# Mutating a nanobody against DhaS

The target was DhaS, the dihydroxyacetone kinase transcriptional activator from Bacillota.

Target sequence: MSSSQITKKVLGDALKELMRSKPLNKISIQNIVDECGLNRQTFYYHFHDIYDLLGWIYEKEAVEKIAQYKSYKHWTEGFYHVFKYIEDNKSFCMNTLNSLGREHLDNYLYSVTYDLVLGVVYELSNNMKVKEEHKKFIANFYTLAFIGLIIQWMKNGMKEDPKIIIEDLSELIEGNFIKALQKYENEDDSQ

Starting nanobody, numbered sequentially rather than by an antibody scheme: QVQLVETGGGLVQPGGSLKLSCAASGSTRGINLMGWYRQAPGKQRELVATMGLFGYPYSEDSVKGRFTISRDNAKNTVYLQMNSLKPEDTAVYYCNAERNFGGIESYWGQGTQVTVSS

Predicted starting complex, target first:
């Protein structure tokens, strides 16, 4: 890890700690640098503002924590790890959700969910003649739907057990990925 | 705007190796999918390999075991290690990046020529 990456991580950890007890809109750059023993000039060397730092946290830290679970035999296992990350970082994620920085949480949820769903779509369509635009449409549809369920779960206080939510979703959409792909294969072949 | 710059193409003998690199610059926050497509003369552009921020790779069957995609998120750079190259791999290789929800914004490099010939 470079010296710059170490400094960014120190600033990020400070912001996350402050977000445990203060809304993001009440945190100043001075608060952050005081928390980690740096100065404002060091902050501005790396980031334009607090929201830039927030985006960096989601892009780097959250992706790294999810990437450690690389055994995706079933899409439901991958989605469980998304729920677990949010539960394990509840204060940070809820603070983000209720702030002007919400787009960074939204981008994180989309990126990890889309990666999982698109991977499943590619695996299932491996020997099918389906246009790339249709595979991506299927993946996008389910990604947006699943994000909606995750956001709803967060807004309800994360009270429901993620395993139960994921099991219900799995039963509801069982075989739907294959049916959607088969429909497009018939249409794309006849074209 | 996102700009993609490919490097690493060239002429190589059958069985040889090349490593393609593609660096993204500009407004790169939110890029979630990066990958490689190729287009051989007289054929349509086809997916070769892709990788998201989560790091789950996908490769087309014709290149599985020979090509390996990797990604350095800190540098916004995607790589394609191409081994055991065959004449059939001759094509222009294009870097692709997608941003925002569902690939609404798609960006393409100008391409790099890979030629596999005796």
């Amino acid at each position: 890890m470079s010296s710059s990456q170490i400094t960014k991580k120190v600033l990020g950890d400070a912001l996350k700690e402050l977000m445990r007890s203060k809304p993001l809109n009440k945190i100043s750059i001075q608060n952050i640098v005081d928390e980690c023993g740096l100065n404002r000039q060091t902050f501005y060397y790396h980031f334009h503002d607090i929201y830039d730092l927030l985006g960096w946290i989601y892009e780097k830290e959250a992706v790294e924590k999810i990437a450690q679970y690389k055994s995706y035999k079933h899409w439901t296992e991958g989605f469980y790890h998304v729920f677990k990350y949010i539960e394990d970082n509840k204060s940070f994620c809820m603070n983000t959700l209720n702030s002007l920085g919400r787009e960074h949480l939204d981008n994180y949820l989309y990126s990890v969910t889309y990666d999982l769903v698109l991977g499943v779509v590619y695996e299932l369509s491996n020997n099918m003649k389906v246009k790339e635009e249709h595979k991506k449409f299927i993946a996008n549809f389910y990604t947006l739907a699943f994000i909606g369920l995750i956001i709803q779960w967060m807004k309800n206080g994360m009270k429901e057990d993620p395993k139960i939510i994921i099991e219900d979703l799995s039963e509801l959409i069982e075989g739907n990925f294959i049916k959607a792909l088969q429909k497009y294969e018939n249409e794309d072949d006849s074209q | 705007q996102v700009q993609l710059v490919e490097t690493g193409g060239g002429l190589v003998q059958p069985g040889g190796s090349l490593k393609l690199s593609c660096a993204a610059s500009g407004s790169t926050r939110g890029i979630n999918l990066m990958g490689w497509y190729r287009q051989a003369p007289g054929k349509q552009r086809e997916l070769v390999a892709t990788m998201g921020l989560f790091g789950y790779p996908y490769s087309e069957d014709s290149v599985k075991g020979r090509f390996t995609i990797s990604r350095d998120n800190a540098k916004n750079t995607v790589y394609l290690q191409m081994n055991s190259l065959k004449p059939e791999d001759t094509a222009v290789y294009y870097c692709n990046a997608e941003r925002n929800f569902g690939g609404i914004e798609s960006y393409w490099g100008q391409g790099t020529q890979v030629t596999v010939s005796s």

All structures and binding effects described here come from computation, not experiment.

## CDR3 and the neighbouring loops

The first variant carried N100G in CDR3, where the nanobody's Asn100 only grazed the target's Tyr110. The result was a predicted gain, and this variant became the parent, the design on which further mutations were made. Gly100 was just as loosely associated with Tyr110, and some packing elsewhere disappeared, so the contacts do not explain the gain. Glycine may have let the loop adopt a backbone shape that is awkward for other residues.

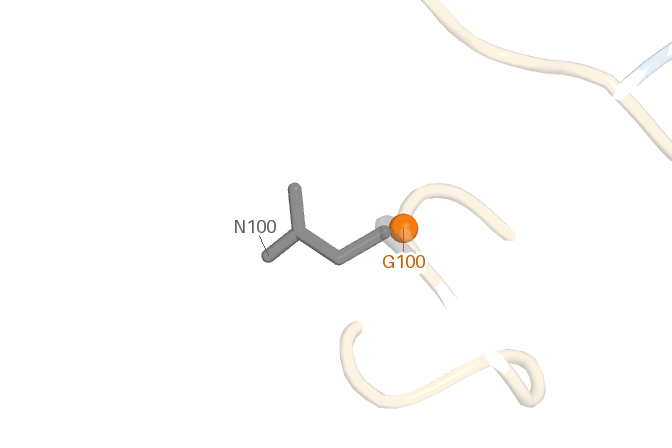
N100G, with no target residue near enough to draw; in the close-ups, old side chains are gray, new ones orange and target residues blue. In every panel, a dashed line is a polar contact in that particular model; a bond that most other predictions lack is treated as absent in the text.

The next variant combined R29V in CDR1 with F54W and G55S in CDR2. The nanobody's Arg29 had formed a salt bridge with the target's Asp52. Its Phe54 had packed against the target's Ile66, Val112 and Asp115, and both Phe54 and Gly55 had hydrogen bonded to Asp115 through their backbones. Together the mutations gave a predicted loss. Val29 made no steady contact, Trp54 lay against the target's Val63, Ser111 and Val112, and Ser55 merely brushed Ala67 and Asp115. The salt bridge and both backbone bonds were gone, but no single mutation could be blamed.

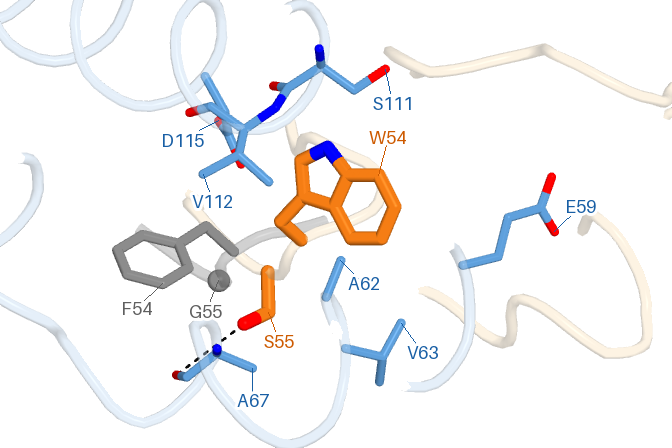
F54W and G55S beside the target's Val63, Ala67, Ser111, Val112 and Asp115.

E98S replaced a CDR3 glutamate that formed a salt bridge with the target's Lys136. This brought a predicted loss. Ser98, short and neutral, found no steady partner, and new contacts in CDR1 and CDR2 apparently could not make up for the missing charge pair.

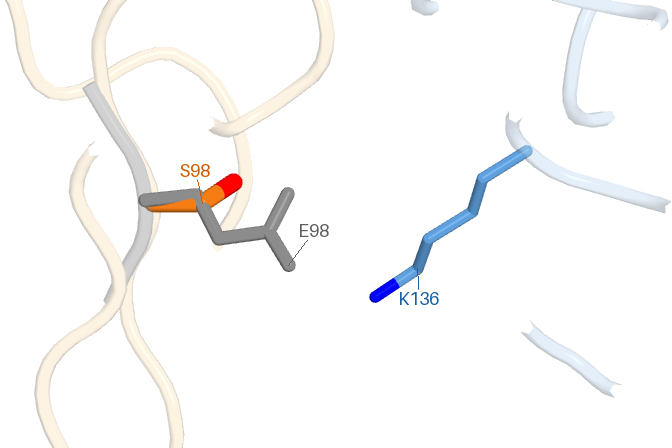
E98S near the target's Lys136.

F54E put a carboxylate in place of the CDR2 ring that rested on the target's Ile66, Val112 and Asp115. The predicted loss was large, and the variant could not be placed on the target with confidence. A likely reason is that glutamate would have to shed water to enter a mostly hydrophobic patch, while also sitting close to the like charge of Asp115.

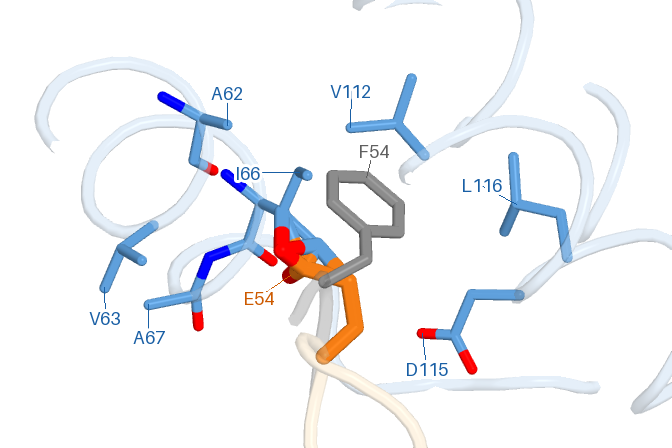
F54E among the target's Val63, Ile66, Ala67, Val112, Asp115 and Leu116.

With E98Y, the nanobody's salt bridge partner for the target's Lys136 became an aromatic residue. A large predicted loss followed, with no reliable binding geometry to inspect. Like serine, tyrosine lacks the negative charge, and its bulk may also have been hard to accommodate.

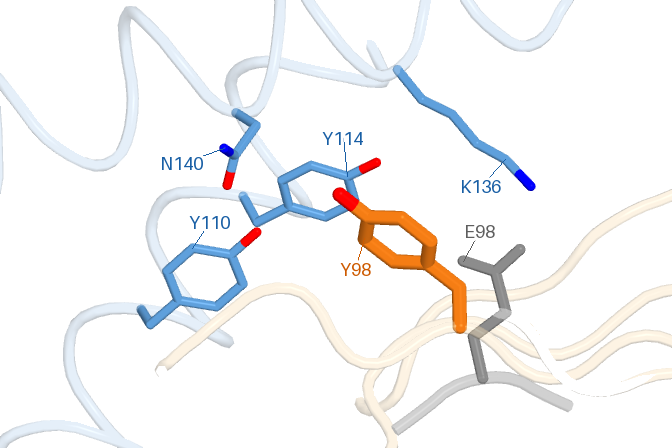
E98Y with the target's Tyr110, Tyr114, Lys136 and Asn140.

## CDR2 near the target's Asp115

G52R added a long, positive side chain where the nanobody's Gly52 made only slight contact with the target's Asp115. It produced a large predicted loss and left the complex without a dependable model. Arginine might seem a natural partner for aspartate, but there was probably too little room for it at this point in the loop.

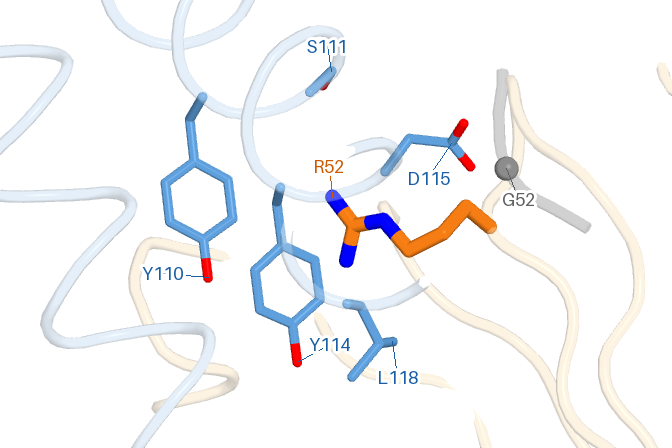
G52R near the target's Ser111, Tyr114, Asp115 and Leu118.

Farther along CDR2, Y56N exchanged a ring that packed against the target's Tyr72 for a small amide. This gave a predicted gain and a new parent. Asn56 only lightly touched the target's Tyr72, Asp115 and Leu116. Elsewhere, the nanobody's Arg29 and Phe101 regained packing against the target's Gly55 and Asp106, respectively, while its Thr50 lost contact with the target's Tyr122. Removing the ring may have let the nanobody settle differently, though the contacts offered no clear cause.

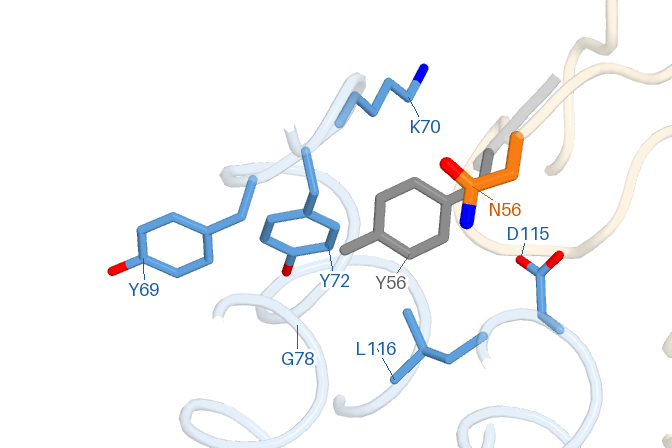
Y56N beside the target's Tyr72, Asp115 and Leu116.

## The loops on either side of CDR2

G100Q gave a side chain back to the CDR3 position where glycine grazed the target's Tyr110. The outcome was a predicted loss. Gln100 did pack against the target's Tyr110 and Tyr114, but the nanobody's Gly102 lost its backbone hydrogen bonds to Tyr110 and Asn140. The added packing seems to have come at the expense of the loop's fit.

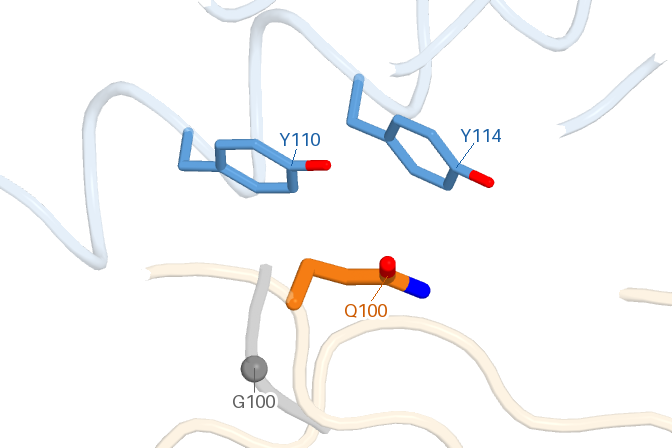
G100Q next to the target's Tyr110 and Tyr114.

In CDR1, R29Y replaced the arginine that paired with the target's Asp52 and lay against its Gly55. This variant registered a predicted loss. Tyr29 hydrogen bonded to the target's His104 and packed against it, but a neutral ring was probably a poor substitute for a positive charge beside the acidic Asp52 and Glu59.

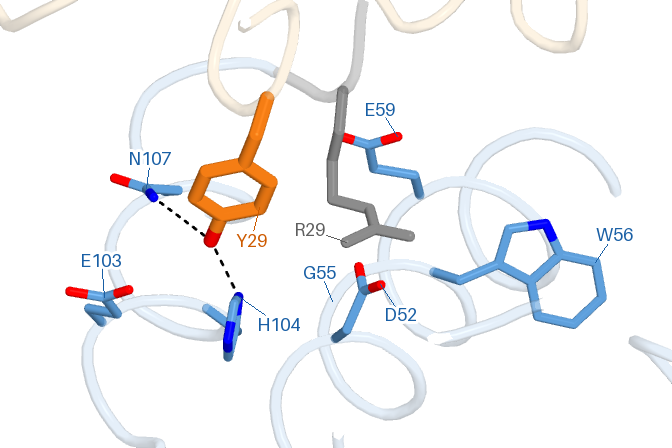
R29Y with the target's Asp52, Gly55, Glu59 and His104.

## Along the target's helices

F54L swapped the CDR2 ring that contacted the target's Ile66, Val112 and Asp115 for a branched aliphatic side chain. A predicted gain made this variant the parent. Leu54 kept those contacts and the backbone bond to Asp115, and also reached the target's Ala67 and Leu116. The nanobody's Arg29 added a hydrogen bond to the backbone of the target's Asp52. Leucine probably fitted between the helices more snugly than a flat ring, while preserving the hydrophobic character that glutamate had lacked.

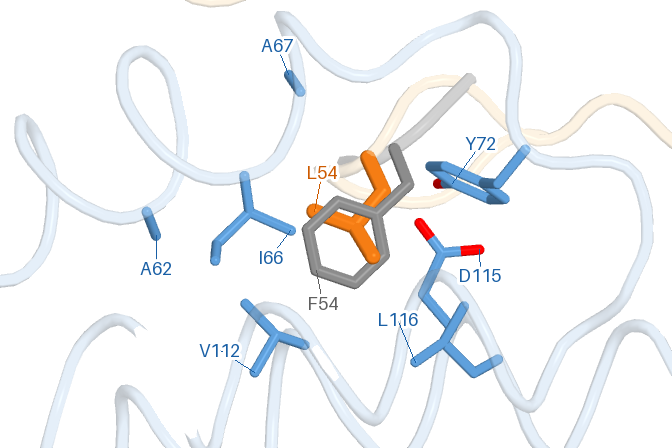
F54L among the target's Ile66, Ala67, Val112, Asp115 and Leu116.

G30N in CDR1 was then tried with L53S and Y58F in CDR2. The nanobody's Gly30 and Leu53 had made backbone hydrogen bonds to the target's Glu59 and Asp115, respectively, and its Tyr58 had packed against the target's Tyr122. The trio yielded a predicted gain and was carried forward. All those contacts survived. Asn30 added packing against the target's Asn107, and Ser53 both packed against and hydrogen bonded to the target's Ser111. The nanobody's Asn32 also bonded to Ser111 and touched Tyr110, and its Gly55 made a backbone bond to Asp115. The richer polar network plausibly helped, although no mutation's share was isolated.

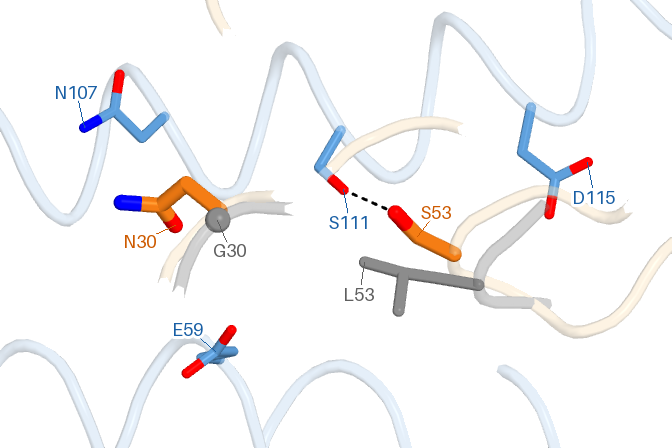
L53S and G30N with the target's Glu59, Asn107, Ser111 and Asp115.

Another variant joined L33I in CDR1 to G100A and F101M in CDR3. In the parent, Leu33 rested on the target's Leu118, Gly100 skimmed Tyr110, and Phe101 packed against Asp106, Tyr110 and Leu144. The combination caused a large predicted loss. Ile33 added contact with the target's Tyr114 and Ala100 still skimmed Tyr110, but Met101 retained only Tyr110 of its three partners. Backbone bonds from the nanobody's Gly55 to Asp115 and from its Gly102 to Asn140 also vanished, as did Ser53's packing on Ser111. Losing the broad aromatic ring may have contributed, but the effects were entangled.

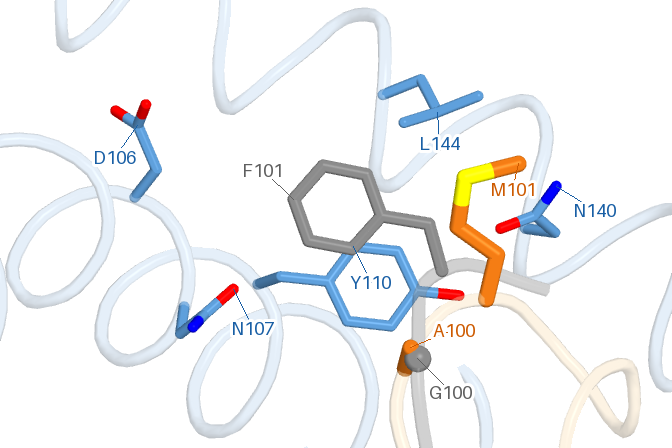
F101M and G100A near the target's Asp106, Asn107, Tyr110, Asn140 and Leu144.

G100A was also tested alone, adding just a methyl group to the glycine beside the target's Tyr110. It gave a predicted loss, smaller than that of the triple variant, which suggests that L33I, F101M or both had added to the cost. Ala100 made no new contact. The nanobody's Gly102 lost its backbone bond to Tyr110, and its Asn32 lost the bond to the target's Ser111. Since glycine had outperformed asparagine, glutamine and alanine, backbone freedom or simple lack of bulk seemed to matter here.

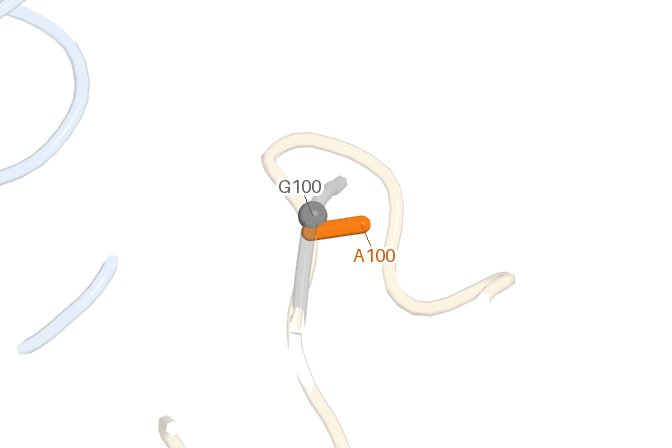
G100A, with no target residue close enough to be shown.

G52Y placed an aromatic ring on the CDR2 glycine that lightly touched the target's Asp115. The predicted loss was large, and no trustworthy arrangement of the complex emerged. Arginine and tyrosine differ in charge but are both bulky, so their shared outcome pointed to crowding or a distorted loop.

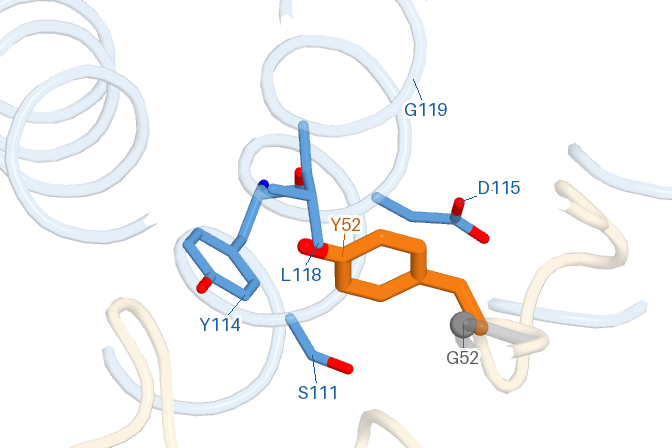
G52Y laid onto the parent's pose, near the target's Ser111, Tyr114, Asp115, Leu118 and Gly119.

R29I made the CDR1 arginine hydrophobic. In this parent, Arg29 formed salt bridges with the target's Asp52 and Glu59, bonded to the Asp52 backbone and packed against Gly55 and Glu59. The mutation led to a predicted loss. Ile29 barely reached Glu59, and the nanobody's Asn32 and Ser53 both lost their hydrogen bonds to the target's Ser111. New contacts with the target's Asn107 apparently did not compensate. As with tyrosine, the missing positive charge was the likeliest cause.

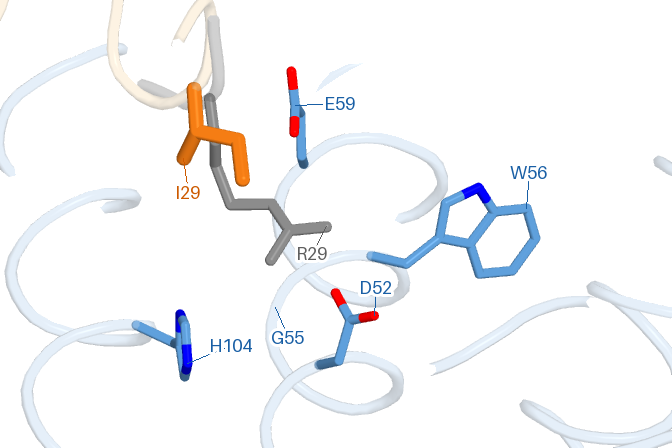
R29I beside the target's Asp52, Gly55, Glu59 and His104.

## The whole interface

The best design carried G30N, L53S, F54L, Y56N, Y58F and N100G. It showed a large predicted gain over the starting nanobody, and its interface was modelled with confidence.

Final nanobody: QVQLVETGGGLVQPGGSLKLSCAASGSTRNINLMGWYRQAPGKQRELVATMGSLGNPFSEDSVKGRFTISRDNAKNTVYLQMNSLKPEDTAVYYCNAERGFGGIESYWGQGTQVTVSS

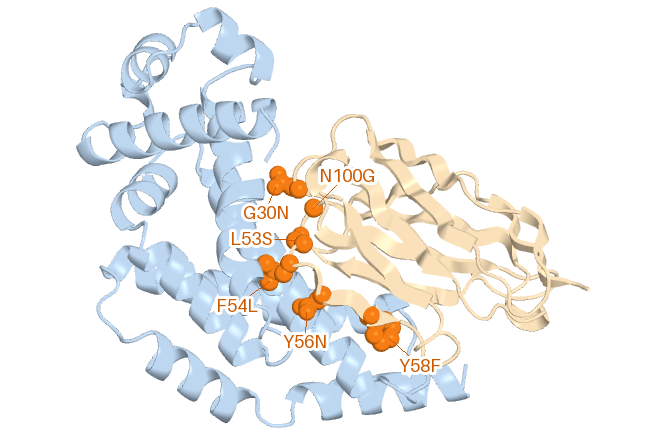
The final complex, with the target in pale blue, the nanobody in pale orange and side chains that differ from the start as orange spheres.

The predictions favor a binder with two complementary charges: Arg29 for the target's Asp52 and Glu59, and Glu98 for its Lys136. They also favor a compact hydrophobic side chain at binder position 54, where leucine fitted against the target's Ile66, Val112 and Leu116. Around the target's Ser111 and Asp115, the preferred design used the small polar residues Asn32, Ser53 and Asn56, along with hydrogen bonds from the CDR2 backbone.

Further packing came from the binder's Phe101 against the target's Tyr110 and Leu144, Leu33 against Leu118, and Phe58 and framework Leu47 against Tyr122, though none of these was tested alone. Glycine was preferred at binder positions 52 and 100, where it probably left room for the loops to lie against the target. The predictions argue against bulk at 52, even a methyl group at 100, an acidic residue at 54, and giving up the charge at either 29 or 98.